The target is isopentenyl-diphosphate Delta-isomerase from an unclassified gammaproteobacterium, an enzyme that interconverts the building blocks of isoprenoids. The site is a stretch of beta strand and its surroundings, approached here by a 63-residue minibinder.

Target sequence: MSKHPVSSPEEELILVDSSDKSIGYLSKLEAHQGTGTLHRAFSVFLFNKKGQLLLQQRSREKLLWPLFWSNSCCSPPRSGESPEKAVHRRLREELGVSSRVSFLFKFEYKAAFKDIGTEHELCWVWAGKIEEKNLSFNPSEIEAIRFVFPEELDSELARNGDQYTPWIKIEWQRIKEEYMSSIKDILV

Starting binder: MKRKITEEEIERLIEEAVKRGKIKEVKKLENGRYAVFAPNGSLIAILTKRSLYYFLKSLLNSQ

In silico complex, binder last:
């Protein structure tokens, strides 16, 4: 059996308190059981130079929110990883790209997926640029991709919001309200 | 699983989307996915057959 090391239930996540202070480690599987255990994570929003956001459809193989549409990439860092190192590692593993990223903000959220598991994350949100020619996504993680303008995403969330992960809705709203100038600076 | 989406249905939707200037073309990839190109030739999606169907239906319904 071949295996893909991009994510495993035994990998150790960084547990944090609500002030983002590291307080321990827990396996990925255990952190998502029950009501979830607060851990560090990241979300990345990649835009092409036309200003379109790369969306991904999560693979059917994902335990939580399979086949849901979401932002470009998200994952927890592993124990011992710096925030930027974790982002770059996952961008390579999941999307095949080496994009520069800029930190935008942190937020805490909690969301249950049916009775299967719970995400409880202190999430670091990053934005960056992507060149479409370099994109080579990992089909074990990603089912499909789209490039959408901000107004197209607004329309999608209004019409088909139940097909989108809970965190992209929170993240996108805050990006629109507070960080669109940062996105414009990234694209220059 | 819901009803099957036929190749004829997909081809019809692609032709209409091209005719209306919404896309330039769709290329079927070896892995069974479909690459969708905007009128200016840029890549705008890589979709499964089912996702392509709903993408095209939505695109054509938006006027």
């Amino acid at each position: 059996m071949s295996k893909h090391p991009v994510s495993s239930p035994e990998e150790e996540l960084i547990l944090v308190d609500s002030s983002d202070k590291s307080i321990g480690y827990l396996s990925k599987l255990e952190a998502h059981q029950g009501t979830g255990t607060l851990h560090r994570a990241f979300s990345v929003f990649l835009f092409n130079k036309k200003g379109q956001l790369l969306l991904q459809q999560r693979s059917r193989e994902k335990l939580l929110w399979p086949l849901f549409w979401s932002n470009s990439c998200c994952s927890p860092p592993r124990s011992g990883e710096s925030p930027e190192k974790a982002v770059h590692r996952r961008l390579r593993e999941e999307l095949g790209v080496s994009s520069r990223v800029s930190f935008l903000f942190k937020f805490e959220y909690k969301a249950a997926f049916k009775d299967i598991g719970t995400e409880h994350e202190l999430c670091w949100v990053w934005a960056g640029k992507i060149e479409e020619k370099n994109l080579s996504f990992n089909p074990s993680e990603i089912e499909a991709i789209r490039f959408v303008f901000p107004e197209e995403l607004d329309s999608e969330l209004a019409r088909n919001g139940d097909q989108y992960t809970p965190w992209i809705k929170i993240e996108w709203q805050r990006i629109k309200e507070e960080y669109m100038s940062s996105i414009k600076d990234i694209l220059v | 699983m819901k009803r099957k989406i036929t190749e004829e249905e997909i081809e019809r939707l692609i032709e209409e989307a091209v005719k209306r200037g919404k896309i330039k073309e769709v290329k079927k990839l070896e892995n069974g996915r479909y690459a969708v190109f905007a009128p200016n030739g840029s890549l705008i999606a890589i979709l499964t057959k089912r996702s392509l169907y709903y993408f095209l239906k939505s695109l054509l319904n938006s006027q």

The target strand includes Glu143 through Phe147, with Trp69 and the loop residues Lys50 and Phe137 nearby. The binder's third strand pairs with it through backbone hydrogen bonds, from binder Ile44 to target Phe147 and from binder Ile46 to target Ile145.

All structures and binding effects here are computed rather than measured, so they may be mistaken. Every edit is to the binder, and each variant is built from and compared with the best design so far, called the reference.

## Variant 1

Ile44 to Val is predicted to diminish binding. This third-strand residue keeps its backbone hydrogen bond with target Phe147, and valine is simply one carbon smaller. The contacts do not explain the loss, and the starting design remains the reference.

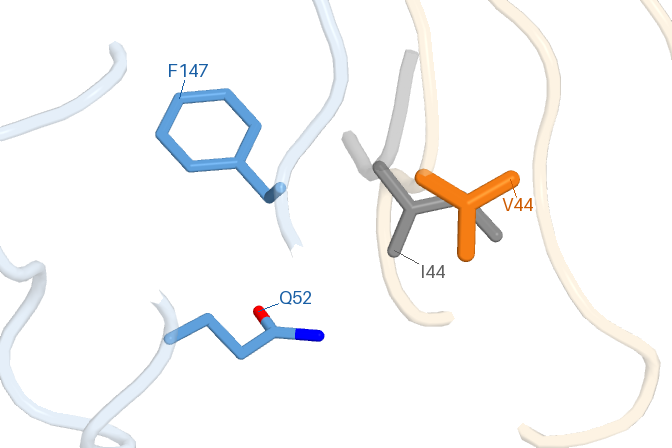
Ile44 to Val near target Gln52 and Phe147, with the old side chain gray, the new one orange and target residues blue. Each close-up shows one of several predicted models, with close polar atoms joined by dashes; the description keeps to bonds found in a majority of the models.

## Variant 2

With Arg33 to Lys and Ile44 to Met, predicted affinity falls. Arg33, on the binder's second strand, hydrogen-bonds to the backbone of target Glu143, whereas Lys33 forms a salt bridge with target Glu108. Met44 gives up the bond to target Phe147 and only grazes Ala111 and Ala112. The binder has shifted, and neither edit can be blamed alone.

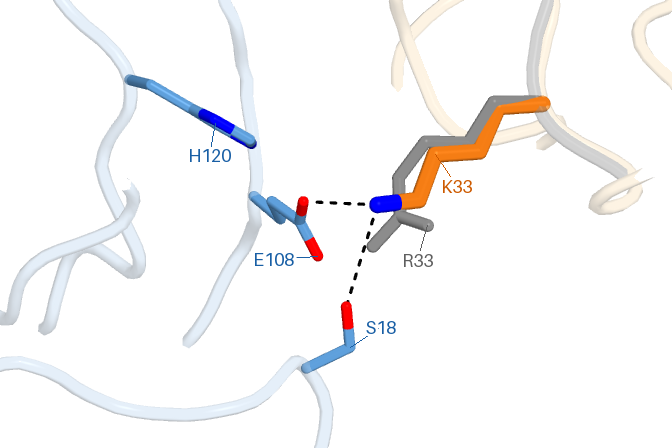
Arg33 to Lys near target Ser18, Glu108 and His120, with the old binder laid onto the new pose.

## Variant 3

Leu43 to Lys has a strongly negative predicted effect. In the reference, this loop leucine only brushes target Glu132 and Phe147, yet with lysine the binder cannot be placed reliably. A charged side chain may suit the neighborhood of that aromatic ring poorly.

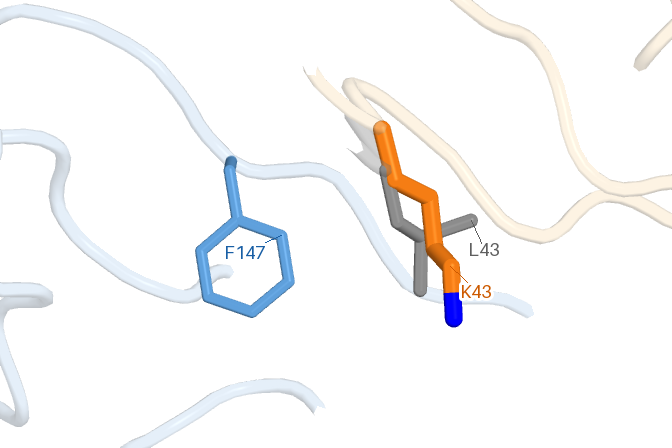
Leu43 to Lys beside target Phe147.

## Variant 4

Combining Ile44 to Ser with Phe55 to Tyr is predicted to boost binding. Ser44 retains the backbone bond to target Phe147, and Tyr55, in the binder's second helix, lies against target Arg146 as phenylalanine does. Both edits add a hydroxyl, which might suit partly exposed positions, but the unchanged contacts do not reveal which matters. Both are carried forward in the new reference.

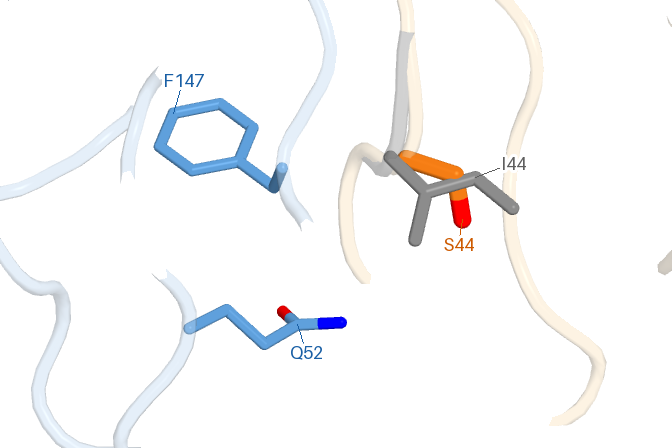
Ile44 to Ser near target Gln52 and Phe147.

## Variant 5

After Asn40 to Tyr and Ser44 to Met, the design is predicted to bind far worse. The reference has a glancing contact between loop residue Asn40 and target Lys50, plus the strand bond at Ser44. The variant has no dependable placement. Added bulk could be responsible, at either position or both.

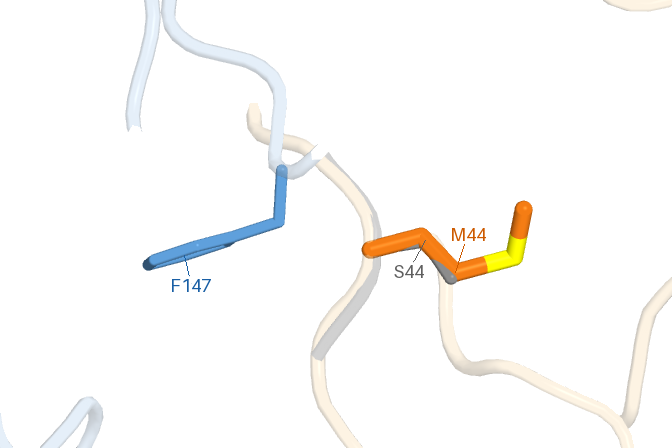
Ser44 to Met near target Phe147, with the variant laid onto the reference pose.

## Variant 6

Asn40 to Trp with Ser44 to Leu leaves predicted affinity about level. Trp40 rests against target Lys50 and Leu44 keeps the backbone bond to target Phe147, but binder Ser42 loses its hydrogen bond to Lys50. The gain and loss may cancel. Large residues can evidently fit at both positions, so size alone cannot account for variant 5. Neither edit is kept.

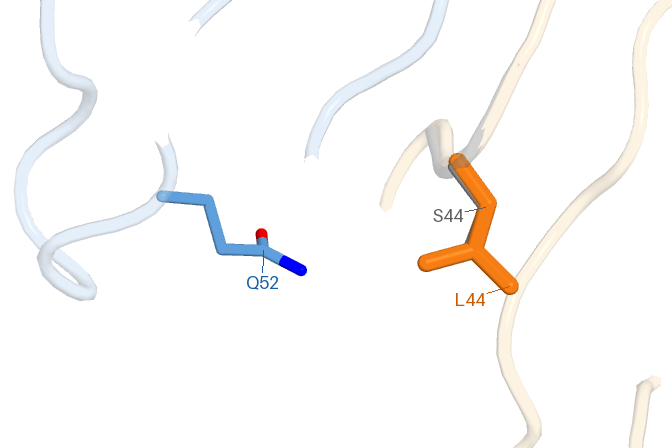
Ser44 to Leu near target Gln52.

## Variant 7

Changing Thr48 to Ser makes predicted affinity fall. Thr48, in the loop after the binder's third strand, sits against target Glu143, while serine hardly reaches it. The methyl group that distinguishes threonine from serine probably supplies useful packing.

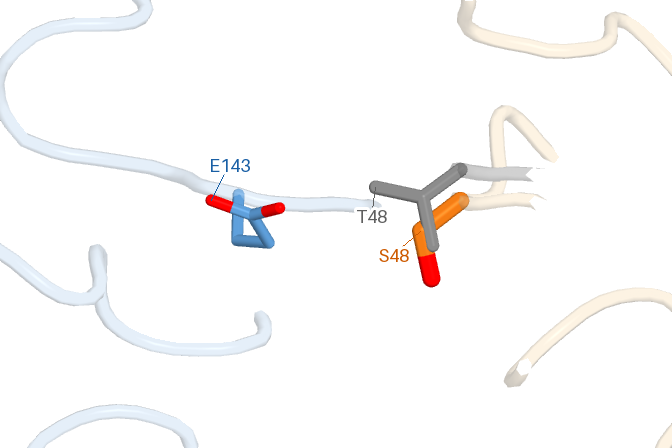
Thr48 to Ser beside target Glu143.

## Variant 8

For Ala45 to Met, the predicted effect is large and negative. Ala45 lies between the two binder residues that make the strand bonds, tucked against target Arg146. With methionine, no convincing arrangement of the complex emerges. There is likely too little room here for a long side chain.

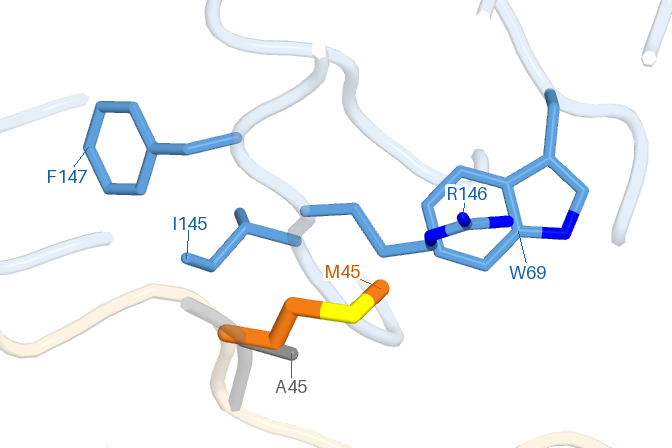
Ala45 to Met among target Trp69, Ile145, Arg146 and Phe147, with the variant laid onto the reference pose.

## Variant 9

Arg33 to Val together with Ser44 to Glu is predicted to diminish binding greatly. In the reference, Arg33 leans on target Phe137 and bonds to the Glu143 backbone, while Ser44 pairs with target Phe147. The variant's placement is uncertain. Valine cannot replace arginine's reach or side-chain hydrogen bond, though the new negative charge at position 44 may also contribute.

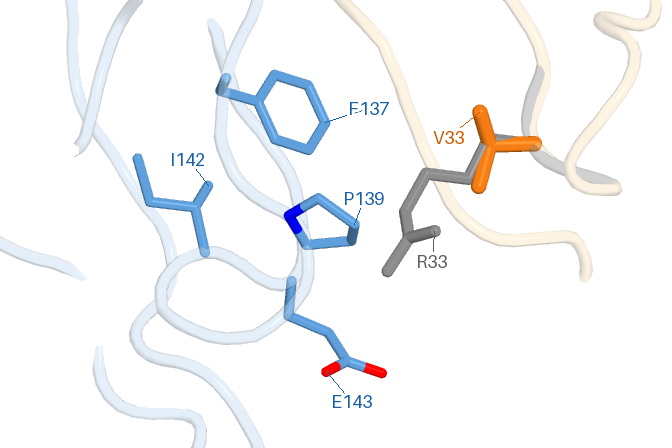
Arg33 to Val near target Phe137, Pro139, Ile142 and Glu143, with the variant laid onto the reference pose.

## Variant 10

With Asn40 to Asp, predicted affinity rises. A faint contact with target Lys50 becomes a salt bridge. Aspartate is nearly the same shape as asparagine, so it probably adds attraction to the positive lysine without demanding more space. Asp40 joins the reference.

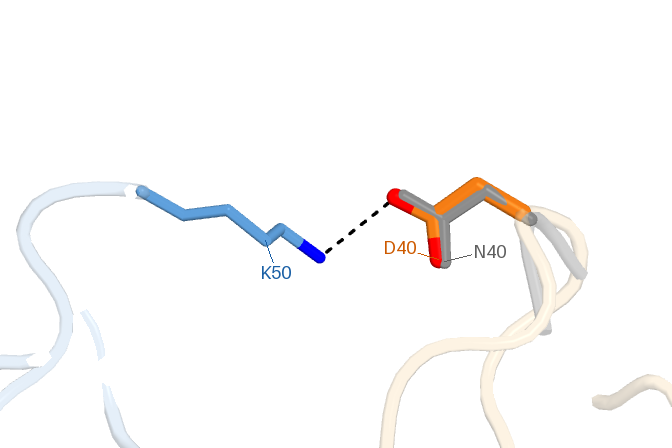
Asn40 to Asp beside target Lys50.

## Variant 11

Leu47 to Tyr gives a design predicted to bind worse. This third-strand position still meets target Trp69 and now reaches Arg146 too, while binder Leu43 gains contact with target Glu132. However, binder Tyr55 no longer lies against Arg146. The new ring may displace a more useful partner for that arginine.

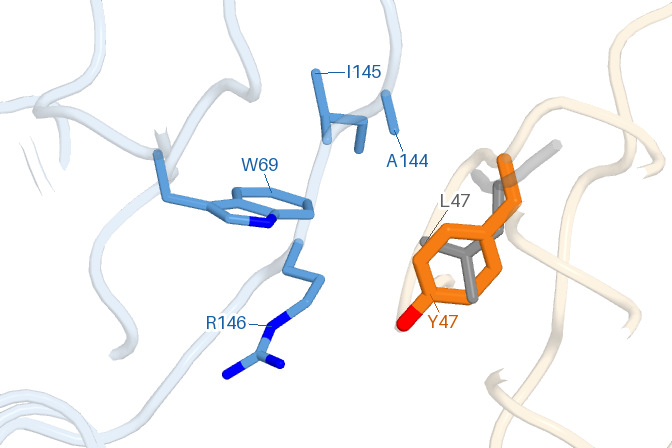
Leu47 to Tyr among target Trp69, Ala144, Ile145 and Arg146.

## Variant 12

On changing Leu43 to Gln, predicted affinity falls sharply. Leu43 nestles against target Phe147 in the current reference, but glutamine finds no consistent partner and the binder sits differently. Since both charged lysine and neutral glutamine fare badly, the likely common cause is the loss of leucine's hydrophobic surface.

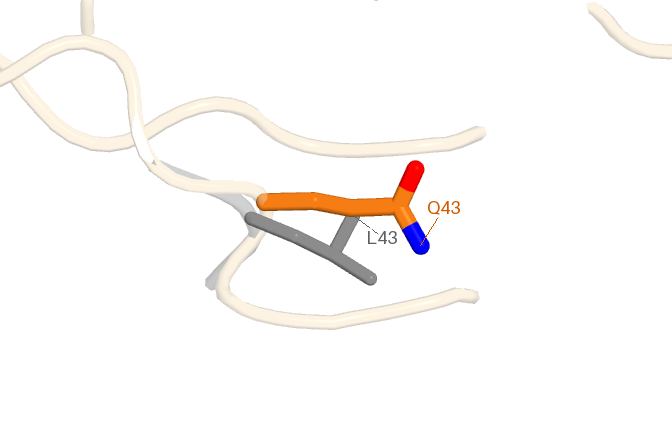
Leu43 to Gln, with the old binder laid onto the new pose and no target residue near enough to draw.

## Variant 13

Arg33 to Tyr is predicted to diminish binding severely. Tyrosine keeps contact with target Phe137, adds Asn138 and Pro139, and trades the Glu143 backbone bond for bonds to the backbones of Asn138 and Ile142. Elsewhere, binder Leu47 meets target Ala144 and binder Thr48 hydrogen-bonds to Glu143, but binder Arg50 comes close to target Arg60. That repulsion or the lost arginine bond may outweigh the gains: more contacts need not mean a better design.

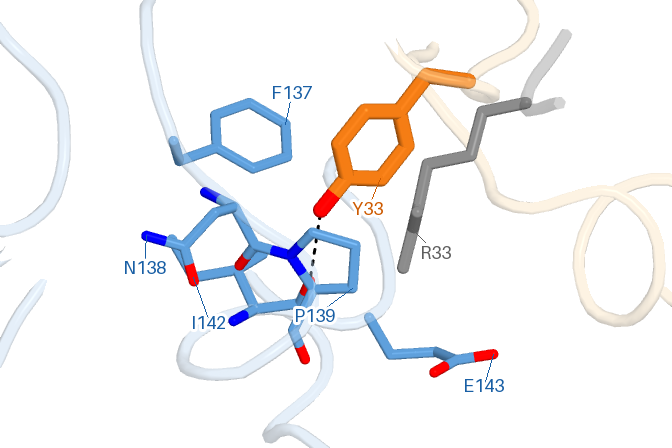
Arg33 to Tyr among target Phe137, Asn138, Pro139, Ile142 and Glu143.

## Variant 14

For Leu29 to Gln with Ser51 to Gly, the predicted effect is positive. Position 29, on the binder's first strand, has no persistent target contact before or after. Position 51, in the second helix, loses a light touch on target Gln57. These contacts do not explain the gain or single out either edit. Both enter the reference.

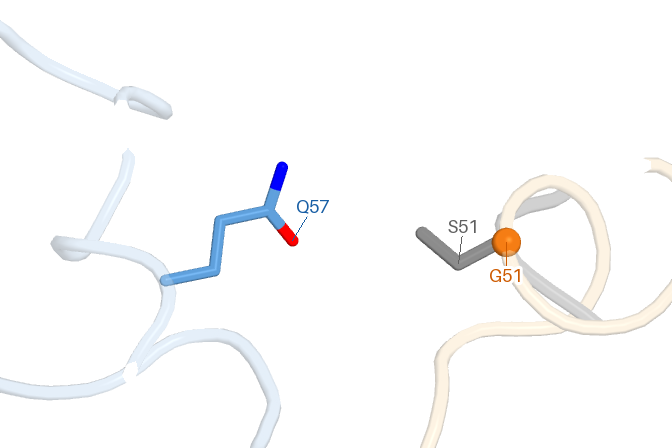
Ser51 to Gly near target Gln57.

## Variant 15

A design with Asp40 to Tyr and Thr48 to Ala is predicted to bind much worse. The salt bridge with target Lys50 disappears, with no lasting tyrosine contact in its place, and Ala48 only skims target Glu143. Variants 7 and 10 suggest that both losses matter, although their shares cannot be separated.

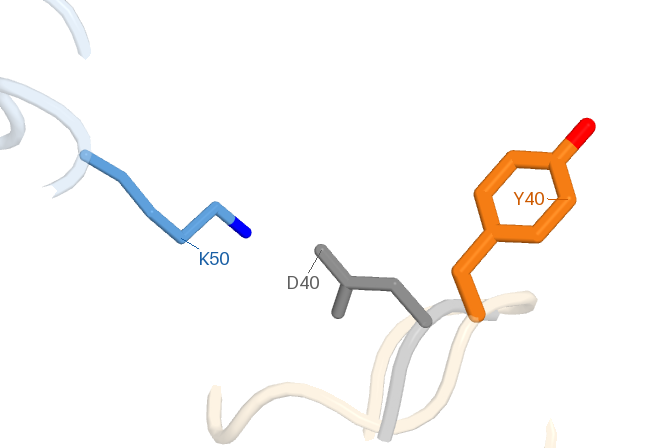
Asp40 to Tyr near target Lys50.

## Variant 16

Ile46 to Phe and Ser58 to Thr together have a strongly negative predicted effect. Phe46 keeps the packing against target Phe137 and Ile145 and the backbone bond to Ile145. Position 58, in the second helix, has no regular target partner either way. The ring may fit less well than isoleucine, but the contacts leave the cause unresolved.

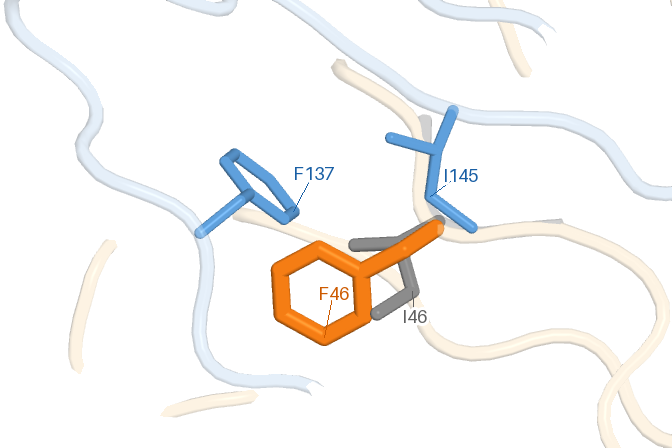
Ile46 to Phe beside target Phe137 and Ile145.

## The resulting design

The best design is variant 14, which carries Leu29 to Gln, Asn40 to Asp, Ile44 to Ser, Ser51 to Gly and Phe55 to Tyr. It is predicted to bind far better than the start, and its interface is modelled with confidence.

Final binder: MKRKITEEEIERLIEEAVKRGKIKEVKKQENGRYAVFAPDGSLSAILTKRGLYYYLKSLLNSQ

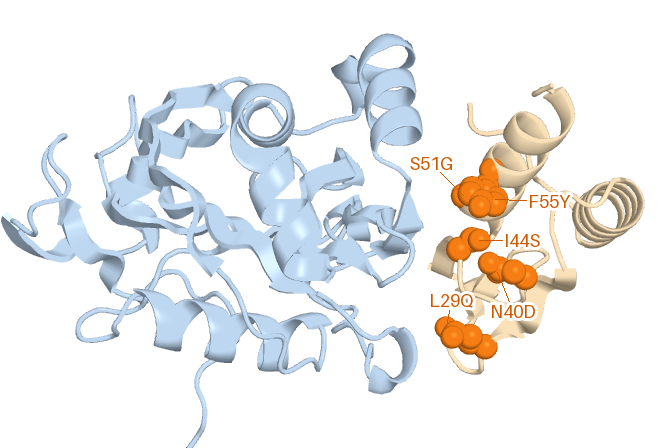
The final complex, with the target pale blue, the binder pale orange and side chains that differ from the start as orange spheres.

## What this target wants

The predictions favor a binder strand whose positions 44 and 46 pair with the backbones of target Phe147 and Ile145. Along that strand, they favor small Ala45 against target Arg146, branched hydrophobic Ile46 against target Phe137 and Ile145, and Leu47 against target Trp69. Position 44 keeps its backbone bond with several side chains, though they are not all equivalent.

Around the strand, the preferred binder has hydrophobic Leu43 on target Phe147, Arg33 reaching the backbone of target Glu143, Thr48 packing against that same residue, and an aromatic ring at position 55 on target Arg146. Target Lys50 is best served by a short acidic residue at position 40 alongside the hydrogen bond from binder Ser42. Asp40 is the only gain traced to a single edit, since the others arrive in pairs.

The predictions argue against polar residues at binder position 43, a long side chain at 45, tyrosine at 47, trimming Thr48 and replacing Arg33. Phenylalanine at 46 and tyrosine at 40 also look unfavorable, although each appears only alongside another edit.